The starting design is an antibody Fv directed against UPF0235 protein KC929_02990 from Patescibacteria bacterium; the target sequence shown may be a single domain of that protein.

Target: MENKIRIAVRVQPNARVNRVEKVGVVSYRVMTTASPEAGKANQAVIKLLAKHLGVAASLITLISGGNARDKVFQIQT

Starting design: VH: EVQLVESGGGLVQPGGSLRLSCAASGFTFRNYVMHWVRQAPGKGLEWVAVILAIFGETAYADSVKGRFTISADTSKNTAYLQMNSLRAEDTAVYYCARYDLDINFALAYWGQGTLVTVSS VL: DIQMTQSPSSLSASVGDRVTITCRASQDIFSFLAWYQQKPGKAPKLLIYSASNLASGVPSRFSGSGSGTDFTLTISSLQPEDFATYYCQQFLIEPWTFGQGTKVEIK

In silico complex, binder last:
Amino acid sequence: MENKIRIAVRVQPNARVNRVEKVGVVSYRVMTTASPEAGKANQAVIKLLAKHLGVAASLITLISGGNARDKVFQIQT
Amino acid sequence: EVQLVESGGGLVQPGGSLRLSCAASGFTFRNYVMHWVRQAPGKGLEWVAVILAIFGETAYADSVKGRFTISADTSKNTAYLQMNSLRAEDTAVYYCARYDLDINFALAYWGQGTLVTVSS
Amino acid sequence: DIQMTQSPSSLSASVGDRVTITCRASQDIFSFLAWYQQKPGKAPKLLIYSASNLASGVPSRFSGSGSGTDFTLTISSLQPEDFATYYCQQFLIEPWTFGQGTKVEIK
């Protein structure tokens, strides 16, 4: 069996703060000061999620929603 | 090969308690999100509770908060629903369900259900 | 909570008909929607996930479309085995609510 879980993330780029808010068991809202451009927000979101979840950032990958506000990330567990 | 089997349903009086079990096989329970969904006779589906076993996270429908507790024993690949202070409106078939790793946010696997009847 | 409203509540159709069932969310759920089929006395079966993706083993006559608040399940040519109740469910925000169901009866 694979050791993975997927989470839904709503991203607010260009926010005044960096913040992770849990909105469900597998759902998060992430605010980041990073811009929405060229994957900068995605990289910032991965770092914030890693810190919040207590997992290494290398275990978190974007599965869908690259330039969209609603994204799916996979966590290797 | 994935299998979910519910058990523990039965007839219970109002105010009583019952514990449902969902035995899982064909996957590692710790890595999955497990749900309980119920269906009153002749009615639609109602989501009841969820557990994400690896992080120990749980959530409940408002209709059961404070009365029902979802838990898991990952060494036995089993989820539980402890139901206390049962009411007539809790009468339903209770299903456990989970999603597949490759399916985002849908319940791909369902058990056969176990009937709980709350009646005097 | 996000309310999910299905239309119609029931319908009758003939074998071979094109059947369309709609589901409306009370707020934007993007594509976090699933469709299930349930036959009497049986557990629900997943048909469609993420609004438009066909689940494994589901006949190609089933399709899903929509995003945002308005979603559609289509059966392109109704078969006798498609007599069932159909439910949508949103997966964006807990509680993960179901629609009230649509019963499809074969004439």
């Amino acid at each position: 069996m694979e050791n993975k879980i997927r989470i839904a993330v709503r991203v607010q780029p260009n926010a005044r703060v960096n913040r992770v808010e849990k909105v469900g068991v597998v759902s998060y809202r992430v605010m980041t000061t990073a811009s929405p451009e060229a994957g900068k927000a995605n990289q910032a979101v991965i770092k914030l999620l890693a810190k919040h979840l207590g997992v290494a950032a290398s275990l978190i990958t974007l599965i869908s929603g690259g330039n969209a506000r609603d994204k799916v990330f996979q966590i290797q567990t | 090969e994935v299998q979910l089997v519910e058990s523990g349903g039965g007839l219970v009086q109002p105010g009583g308690s019952l514990r449902l079990s969902c035995a899982a096989s064909g996957f590692t329970f710790r890595n999955y999100v497990m749900h309980w969904v119920r269906q009153a006779p002749g009615k639609g589906l109602e989501w009841v509770a969820v557990i994400l076993a690896i992080f120990g996270e749980t959530a409940y429908a408002d209709s059961v908060k404070g009365r029902f507790t979802i838990s898991a024993d990952t060494s036995k690949n089993t989820a539980y629903l402890q139901m206390n202070s049962l009411r007539a409106e809790d009468t339903a078939v209770y299903y456990c369900a989970r999603y597949d790793l490759d399916i985002n946010f849908a319940l791909a696997y369902w058990g056969q259900g176990t009937l709980v009847t709350v009646s005097s | 909570d996000i309310q999910m409203t299905q239309s119609p509540s029931s319908l009758s159709a003939s074998v071979g008909d094109r059947v369309t069932i709609t589901c409306r969310a009370s707020q934007d759920i993007f594509s976090f929607l699933a469709w299930y089929q349930q036959k009497p006395g049986k557990a629900p079966k997943l048909l469609i996930y993420s609004a438009s993706n066909l689940a494994s083993g589901v006949p190609s006559r089933f399709s899903g479309s929509g995003s945002g608040t308005d979603f559609t399940l289509t059966i392109s040519s109704l078969q006798p085995e498609d007599f069932a109740t159909y439910y949508c469910q949103q997966f964006l925000i807990e509680p993960w609510t179901f629609g009230q169901g649509t019963k499809v009866e074969i004439k």

Residues are numbered sequentially along each chain, and antibody residues carry the label VH or VL. All structures and binding outcomes described here are computer predictions, not measurements.

The Fv sits across a surface of strands and loops. VH Phe105, in CDR-H3, lies against target Arg6, Ile7, Ala8, Val26 and Val72, and VH Asn104 hydrogen-bonds to Arg6. In CDR-H2, VH Val50 and Leu52 cover target Val25, while VH Glu57 forms a salt bridge with Lys22. VL Phe30 and Phe32 rest near target Asp70, and CDR-L3 follows the target from Gly24 to Ser27. Each round alters the parent sequence, meaning the best design up to that point.

## Round 1: VH 32, 33 and 52 with VL 30

This round changes VH tyrosine 32 to phenylalanine, VH valine 33 to isoleucine, VH leucine 52 to alanine and VL phenylalanine 30 to leucine. VH Tyr32 grazes target Glu2, and VH Val33 grazes Ile5 and Val26. VH Leu52 contacts Ile5 and Val25, and VL Phe30 contacts Arg10 and Asp70.

If these substitutions were made, binding would probably be unchanged, so the parent stays. VH Phe32 has no lasting contact, VH Ala52 keeps only Val25, and VL Leu30 keeps only Asp70. VH Ile33 now meets Ile5, perhaps making up for the smaller Ala52, although the individual effects cannot be separated.

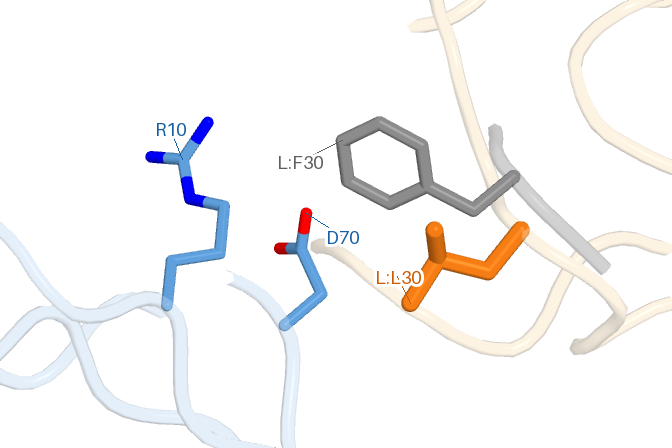
VL phenylalanine 30 to leucine beside target Arg10 and Asp70, with the old side chain gray, the new one orange and target residues blue. Dashes in these pictures mark polar contacts in a single prediction; the text follows the consensus of the predictions, so the two can differ.

## Round 2: VH 54

VH isoleucine 54, which touches the target's C-terminal Thr77, is changed to leucine. The predicted effect on binding is neutral, and the parent is retained. Leucine makes the same contact, as is reasonable for an isomer of similar hydrophobicity.

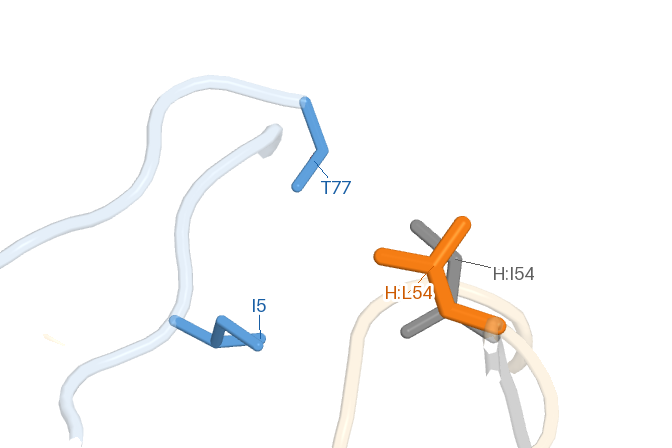
VH isoleucine 54 to leucine, with target Ile5 and Thr77.

## Round 3: VL 92

VL leucine 92 to glutamine alters a residue that shares a backbone hydrogen bond with target Ser27. Neither parent nor variant is predicted to be the better binder, and the substitution is dropped. Gln92 only brushes Arg10, Ser27 and Asp70. A neutral amide apparently gains little from these polar neighbours.

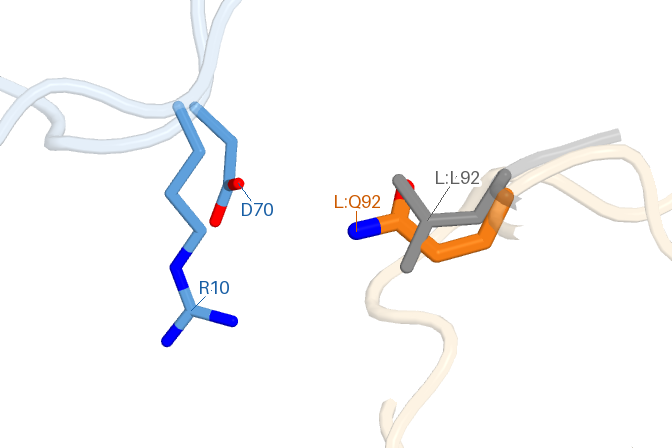
VL leucine 92 to glutamine, with target Arg10 and Asp70.

## Round 4: VH 99

VH tyrosine 99, in marginal contact with target Ile5, Arg6 and Val26, becomes glutamine. Computed binding comes out about equal to that of the parent, which is kept. Gln99 only grazes Val26, and VH Leu101 loses contact with Glu2. The aromatic ring seems to contribute little.

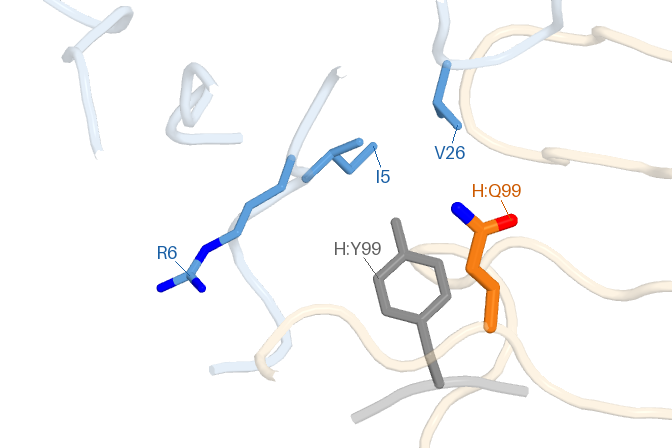
VH tyrosine 99 to glutamine, with target Ile5, Arg6 and Val26.

## Round 5: VH 99

VH tyrosine 99 to lysine places a positive charge at the same lightly engaged site. This is expected to leave binding as it is, and tyrosine remains. Lys99 makes no persistent contact with the target, which may explain why its charge is tolerated despite the nearby Arg6.

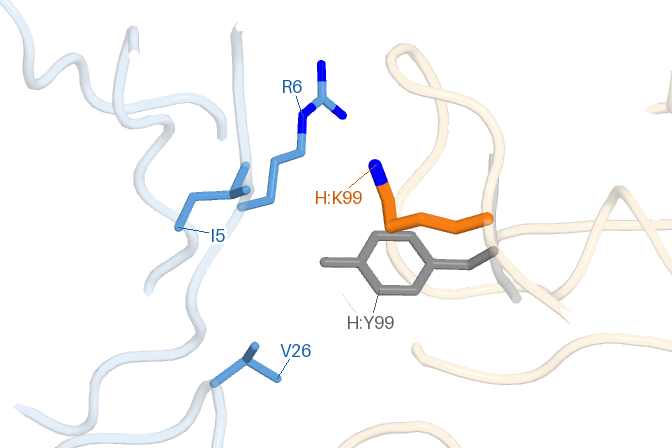
VH tyrosine 99 to lysine, with target Ile5, Arg6 and Val26.

## Round 6: VH 54

VH isoleucine 54 to asparagine replaces the hydrophobic neighbour of target Thr77 with a polar one. Relative to the parent, the variant probably binds about the same, and it is not adopted. Asn54 loses its hold on Thr77, and VH Glu57 no longer lies closely against Lys22. Taken with the leucine result, this suggests that the contact at VH 54 is dispensable.

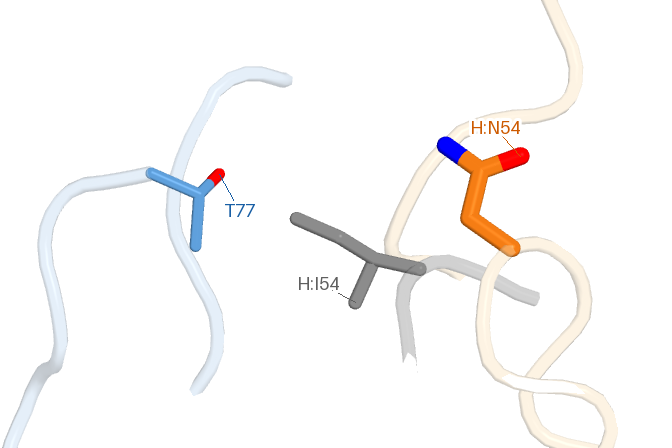
VH isoleucine 54 to asparagine, with target Thr77.

## Round 7: VL 93

VL isoleucine 93, which has no stable contact with the target, is changed to glutamate. With this substitution, binding would probably be improved, and the variant becomes the parent sequence.

Glu93 lies against target Val23. VH Val33 and Tyr99 settle onto Val26 as VL Trp96 leaves it, and VH Asn104 trades its hydrogen bond to Arg6 for close contact. An acid may suit this region because target Arg10 and Arg29 are nearby, but Glu93 forms no salt bridge in this model, so the electrostatic explanation is tentative.

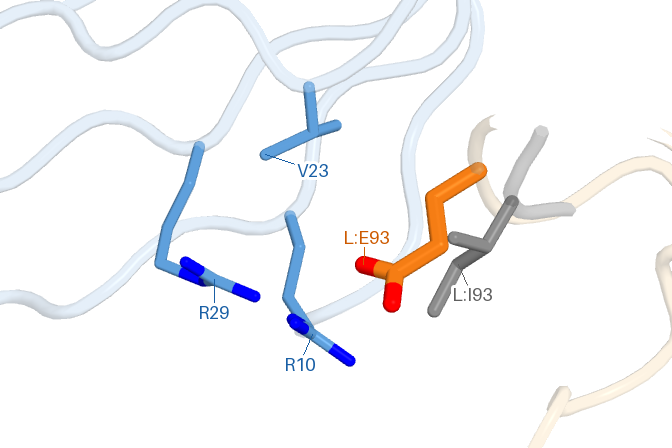
VL isoleucine 93 to glutamate, with target Arg10, Val23 and Arg29.

## Round 8: VL 94

VL glutamate 94 to aspartate shortens a residue that shares a main-chain hydrogen bond with target Val23, rests on Gly24 and hydrogen-bonds to the backbone of Val25. The predicted effect on binding is positive, and Asp94 is carried forward.

Aspartate keeps all these interactions, so its own contacts do not explain the gain. Elsewhere, VH Arg30 reaches target Met1, VH Arg98 forms a salt bridge with Glu2, and VH Leu101 gains a backbone hydrogen bond with Arg6, while some VH contacts with Val26 and Lys22 lapse. The shorter side chain may seat the Fv a little differently.

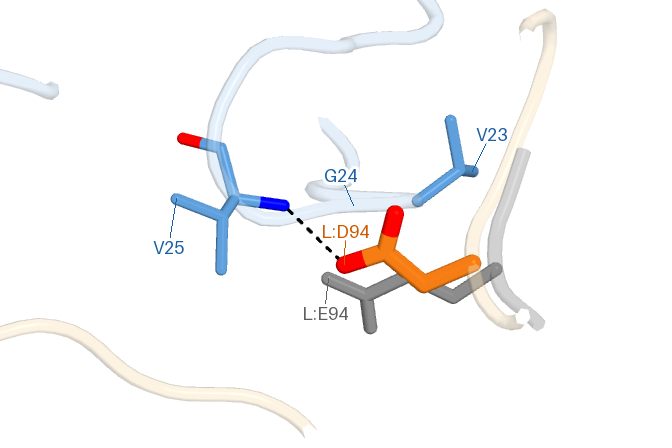
VL glutamate 94 to aspartate, with target Val23, Gly24 and Val25.

## Round 9: VL 30

VL phenylalanine 30, lying against target Arg10 and Asp70, becomes histidine. The prediction favors neither sequence, so the parent stands. His30 retains only Asp70. Salt bridges appear from VH Asp102 to target Lys4, VL Asp28 to Arg69 and VL Glu93 to Arg29, while the VH Leu101 hydrogen bond is lost. Exposed ion pairs often repay little more than the cost of shedding water, which could account for the lack of gain.

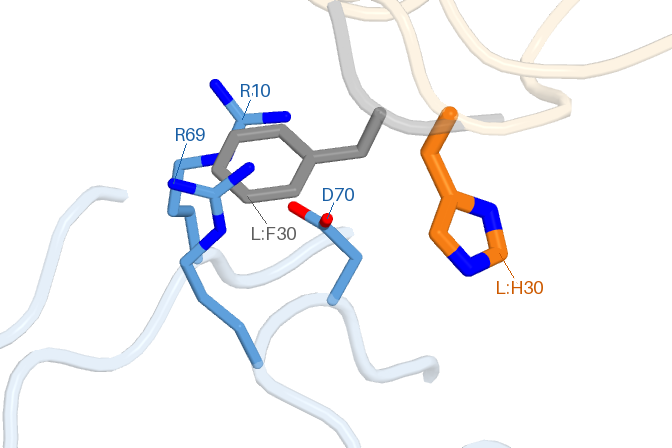
VL phenylalanine 30 to histidine, with target Arg10, Arg69 and Asp70.

## Round 10: VH 55

VH phenylalanine 55 to tyrosine adds a hydroxyl to a ring that contacts target Ile5. Modelled binding comes out level with the parent, and phenylalanine stays. Tyr55 only skims Ile5 and Thr77, while VL Ser31 gains hydrogen bonding to Asp70 and VL Glu93 pairs with Arg10. These distant gains may offset the looser hydrophobic contact.

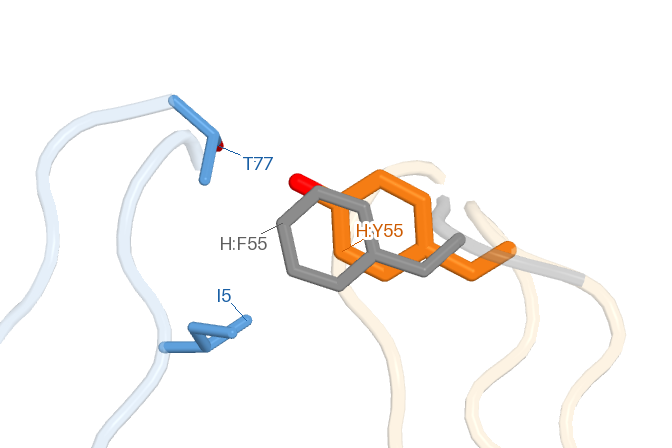
VH phenylalanine 55 to tyrosine, with target Ile5 and Thr77.

## Round 11: VH 57 and 102 with VL 32 and 92

The substitutions are VH glutamate 57 to aspartate, VH aspartate 102 to tyrosine, VL phenylalanine 32 to tryptophan and VL leucine 92 to aspartate. VH Glu57 pairs with target Lys22 and touches Val25, and VH Asp102 grazes Arg6. VL Phe32 contacts Ala8 and Asp70, and VL Leu92 has its backbone hydrogen bond with Ser27.

Together they are expected to improve binding, and all four enter the parent sequence. VH Asp57 and Tyr102 reproduce the earlier contacts. VL Trp32 covers Ala8 and Val72, a hydrophobic patch suited to a broad ring. VL Asp92 keeps the Ser27 bond and adds salt bridges with Arg10 and Arg29. Such charge pairing, unavailable to the glutamine tried earlier, is a plausible contributor, but no variant isolates any of the four substitutions.

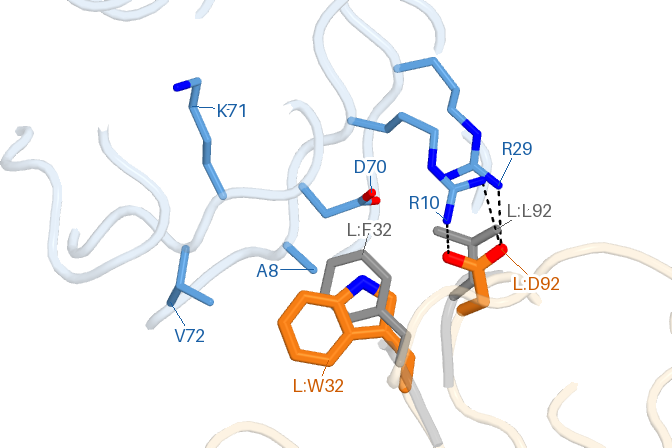
VL phenylalanine 32 to tryptophan and VL leucine 92 to aspartate, with target Ala8, Arg10, Arg29, Asp70, Lys71 and Val72.

## Round 12: VH 101

VH leucine 101, which runs along target Lys4, Ile5 and Arg6, is changed to valine. The variant probably binds as well as the parent, and leucine is retained. Val101 keeps these neighbours and adds a backbone hydrogen bond with Arg6, and VH Arg30 gains a main-chain bond with Glu2. Either aliphatic side chain appears sufficient to cover this strand.

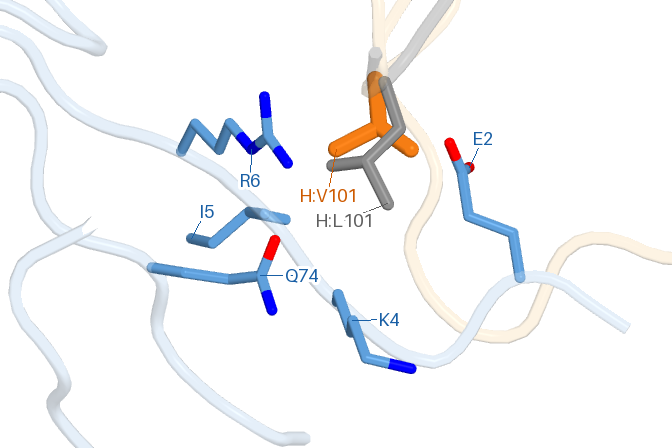
VH leucine 101 to valine, with target Glu2, Lys4, Ile5, Arg6 and Gln74.

## Round 13: VH 29

VH phenylalanine 29 to arginine alters a residue in glancing contact with target Glu2. Binding would probably be unaffected, and the parent is kept. Arg29 of VH lies against Glu2 without forming a salt bridge. Bringing an opposite charge near the target's N-terminal loop seems insufficient by itself.

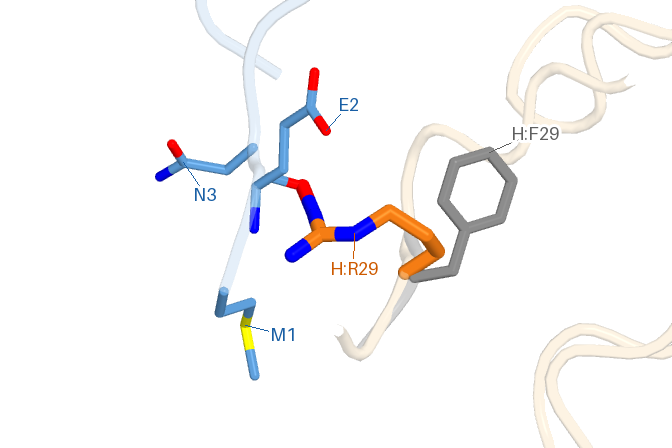
VH phenylalanine 29 to arginine, with target Met1, Glu2 and Asn3.

## Round 14: VH 99

VH tyrosine 99, now brushing target Lys4, Ile5 and Arg6, becomes threonine. The computed effect on binding is neutral, so tyrosine stays. Thr99 makes no lasting contact, VH Asn31 loses its interactions with Lys4 and Ile5, and VH Phe55 leaves Val55. As with glutamine and lysine, the result suggests that this side chain is peripheral to binding.

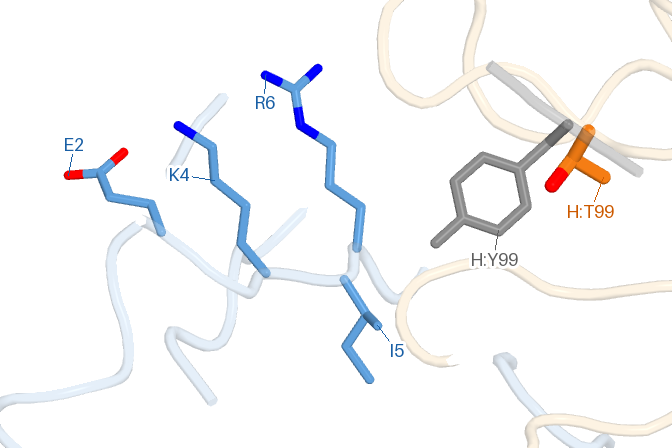
VH tyrosine 99 to threonine, with target Glu2, Lys4, Ile5 and Arg6.

## Round 15: VL 29

VL isoleucine 29, which lightly touches target Arg10, is changed to glutamate. Of the two sequences, the predicted better binder is the parent, and the substitution is rejected.

Glu29 makes a backbone hydrogen bond with Arg10, but the salt bridge from VL Asp92 to that arginine disappears. VH Asn31 also loses Lys4 and Ile5, and new contacts from VH Tyr32 to Glu2 and VL Phe30 to Ala8 apparently do not compensate. The added acid may compete with Asp92. Alternatively, since a hydrophobic residue here commonly anchors CDR-L1, a charge may unsettle the loop.

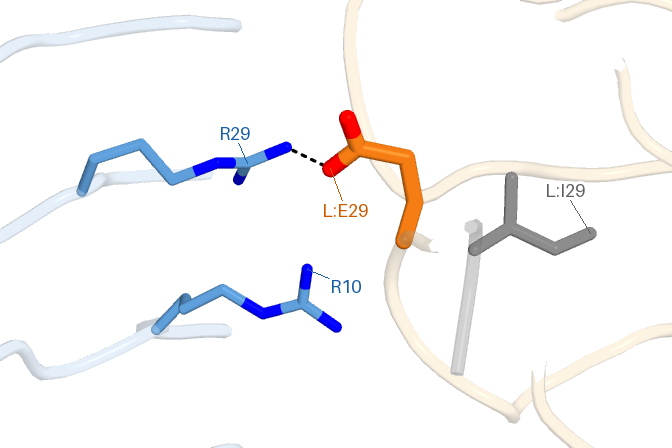
VL isoleucine 29 to glutamate, with target Arg10 and Arg29.

## Round 16: VH 31

VH asparagine 31 to serine shortens a residue that hydrogen-bonds to target Thr77 and the backbone of Glu2 and Lys4, and also touches Asn3 and Ile5. Predicted binding comes out about equal to that of the parent, which is retained. Ser31 keeps only the Asn3 contact and the Thr77 hydrogen bond, implying that the wider network adds little.

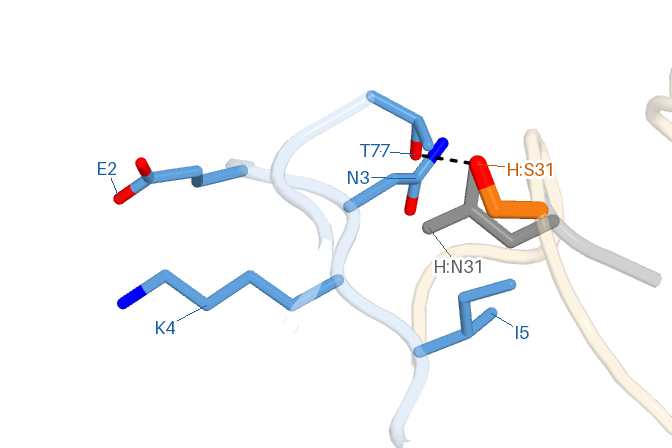
VH asparagine 31 to serine, with target Glu2, Asn3, Lys4, Ile5 and Thr77.

## The resulting design and the target's preferences

The best design is the one formed in round 11. It differs from the start by VH Asp57 and Tyr102 and by VL Trp32, Asp92, Glu93 and Asp94. It is predicted to bind far better than the starting design, and its interface is modelled with confidence.

Final design: VH: EVQLVESGGGLVQPGGSLRLSCAASGFTFRNYVMHWVRQAPGKGLEWVAVILAIFGDTAYADSVKGRFTISADTSKNTAYLQMNSLRAEDTAVYYCARYDLYINFALAYWGQGTLVTVSS VL: DIQMTQSPSSLSASVGDRVTITCRASQDIFSWLAWYQQKPGKAPKLLIYSASNLASGVPSRFSGSGSGTDFTLTISSLQPEDFATYYCQQFDEDPWTFGQGTKVEIK

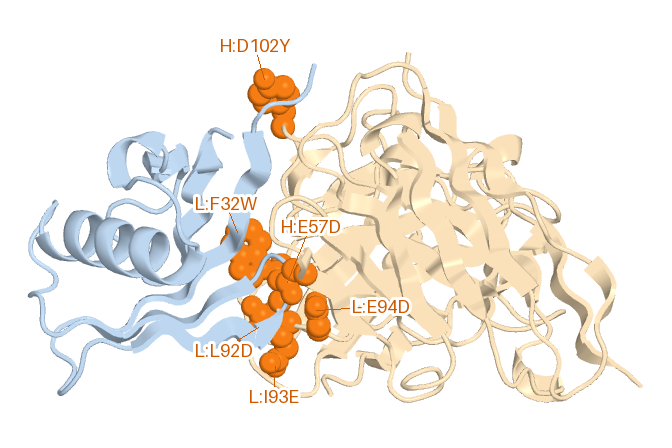
The whole final complex, with the target pale blue, the binder pale orange and the side chains that differ from the start as orange spheres.

The predictions favor an acidic CDR-L3. Glutamate at VL 93, beside target Val23, and aspartate at VL 94, bonded to the backbone of Val23 and Val25, are each supported by a single substitution. Aspartate at VL 92, paired with Arg10 and Arg29, is supported only as part of a group, as are tryptophan at VL 32 over Ala8 and Val72 and aspartate at VH 57 opposite Lys22.

The modelled interface also rests on hydrophobic side chains: VH Phe105 across target Arg6 to Ala8, Val26 and Val72, VH Val50 and Leu52 on Val25, VH Phe55 on Ile5, and leucine or valine at VH 101. Phe105 and the hydrogen-bonding VH Asn104 are never varied, so their importance is inferred from structure alone. VH 29, 31, 54 and 99 and VL 30 tolerate the replacements tried without predicted benefit. The substitution to avoid is glutamate at VL 29: the predictions favor keeping isoleucine there and presenting negative charge from CDR-L3.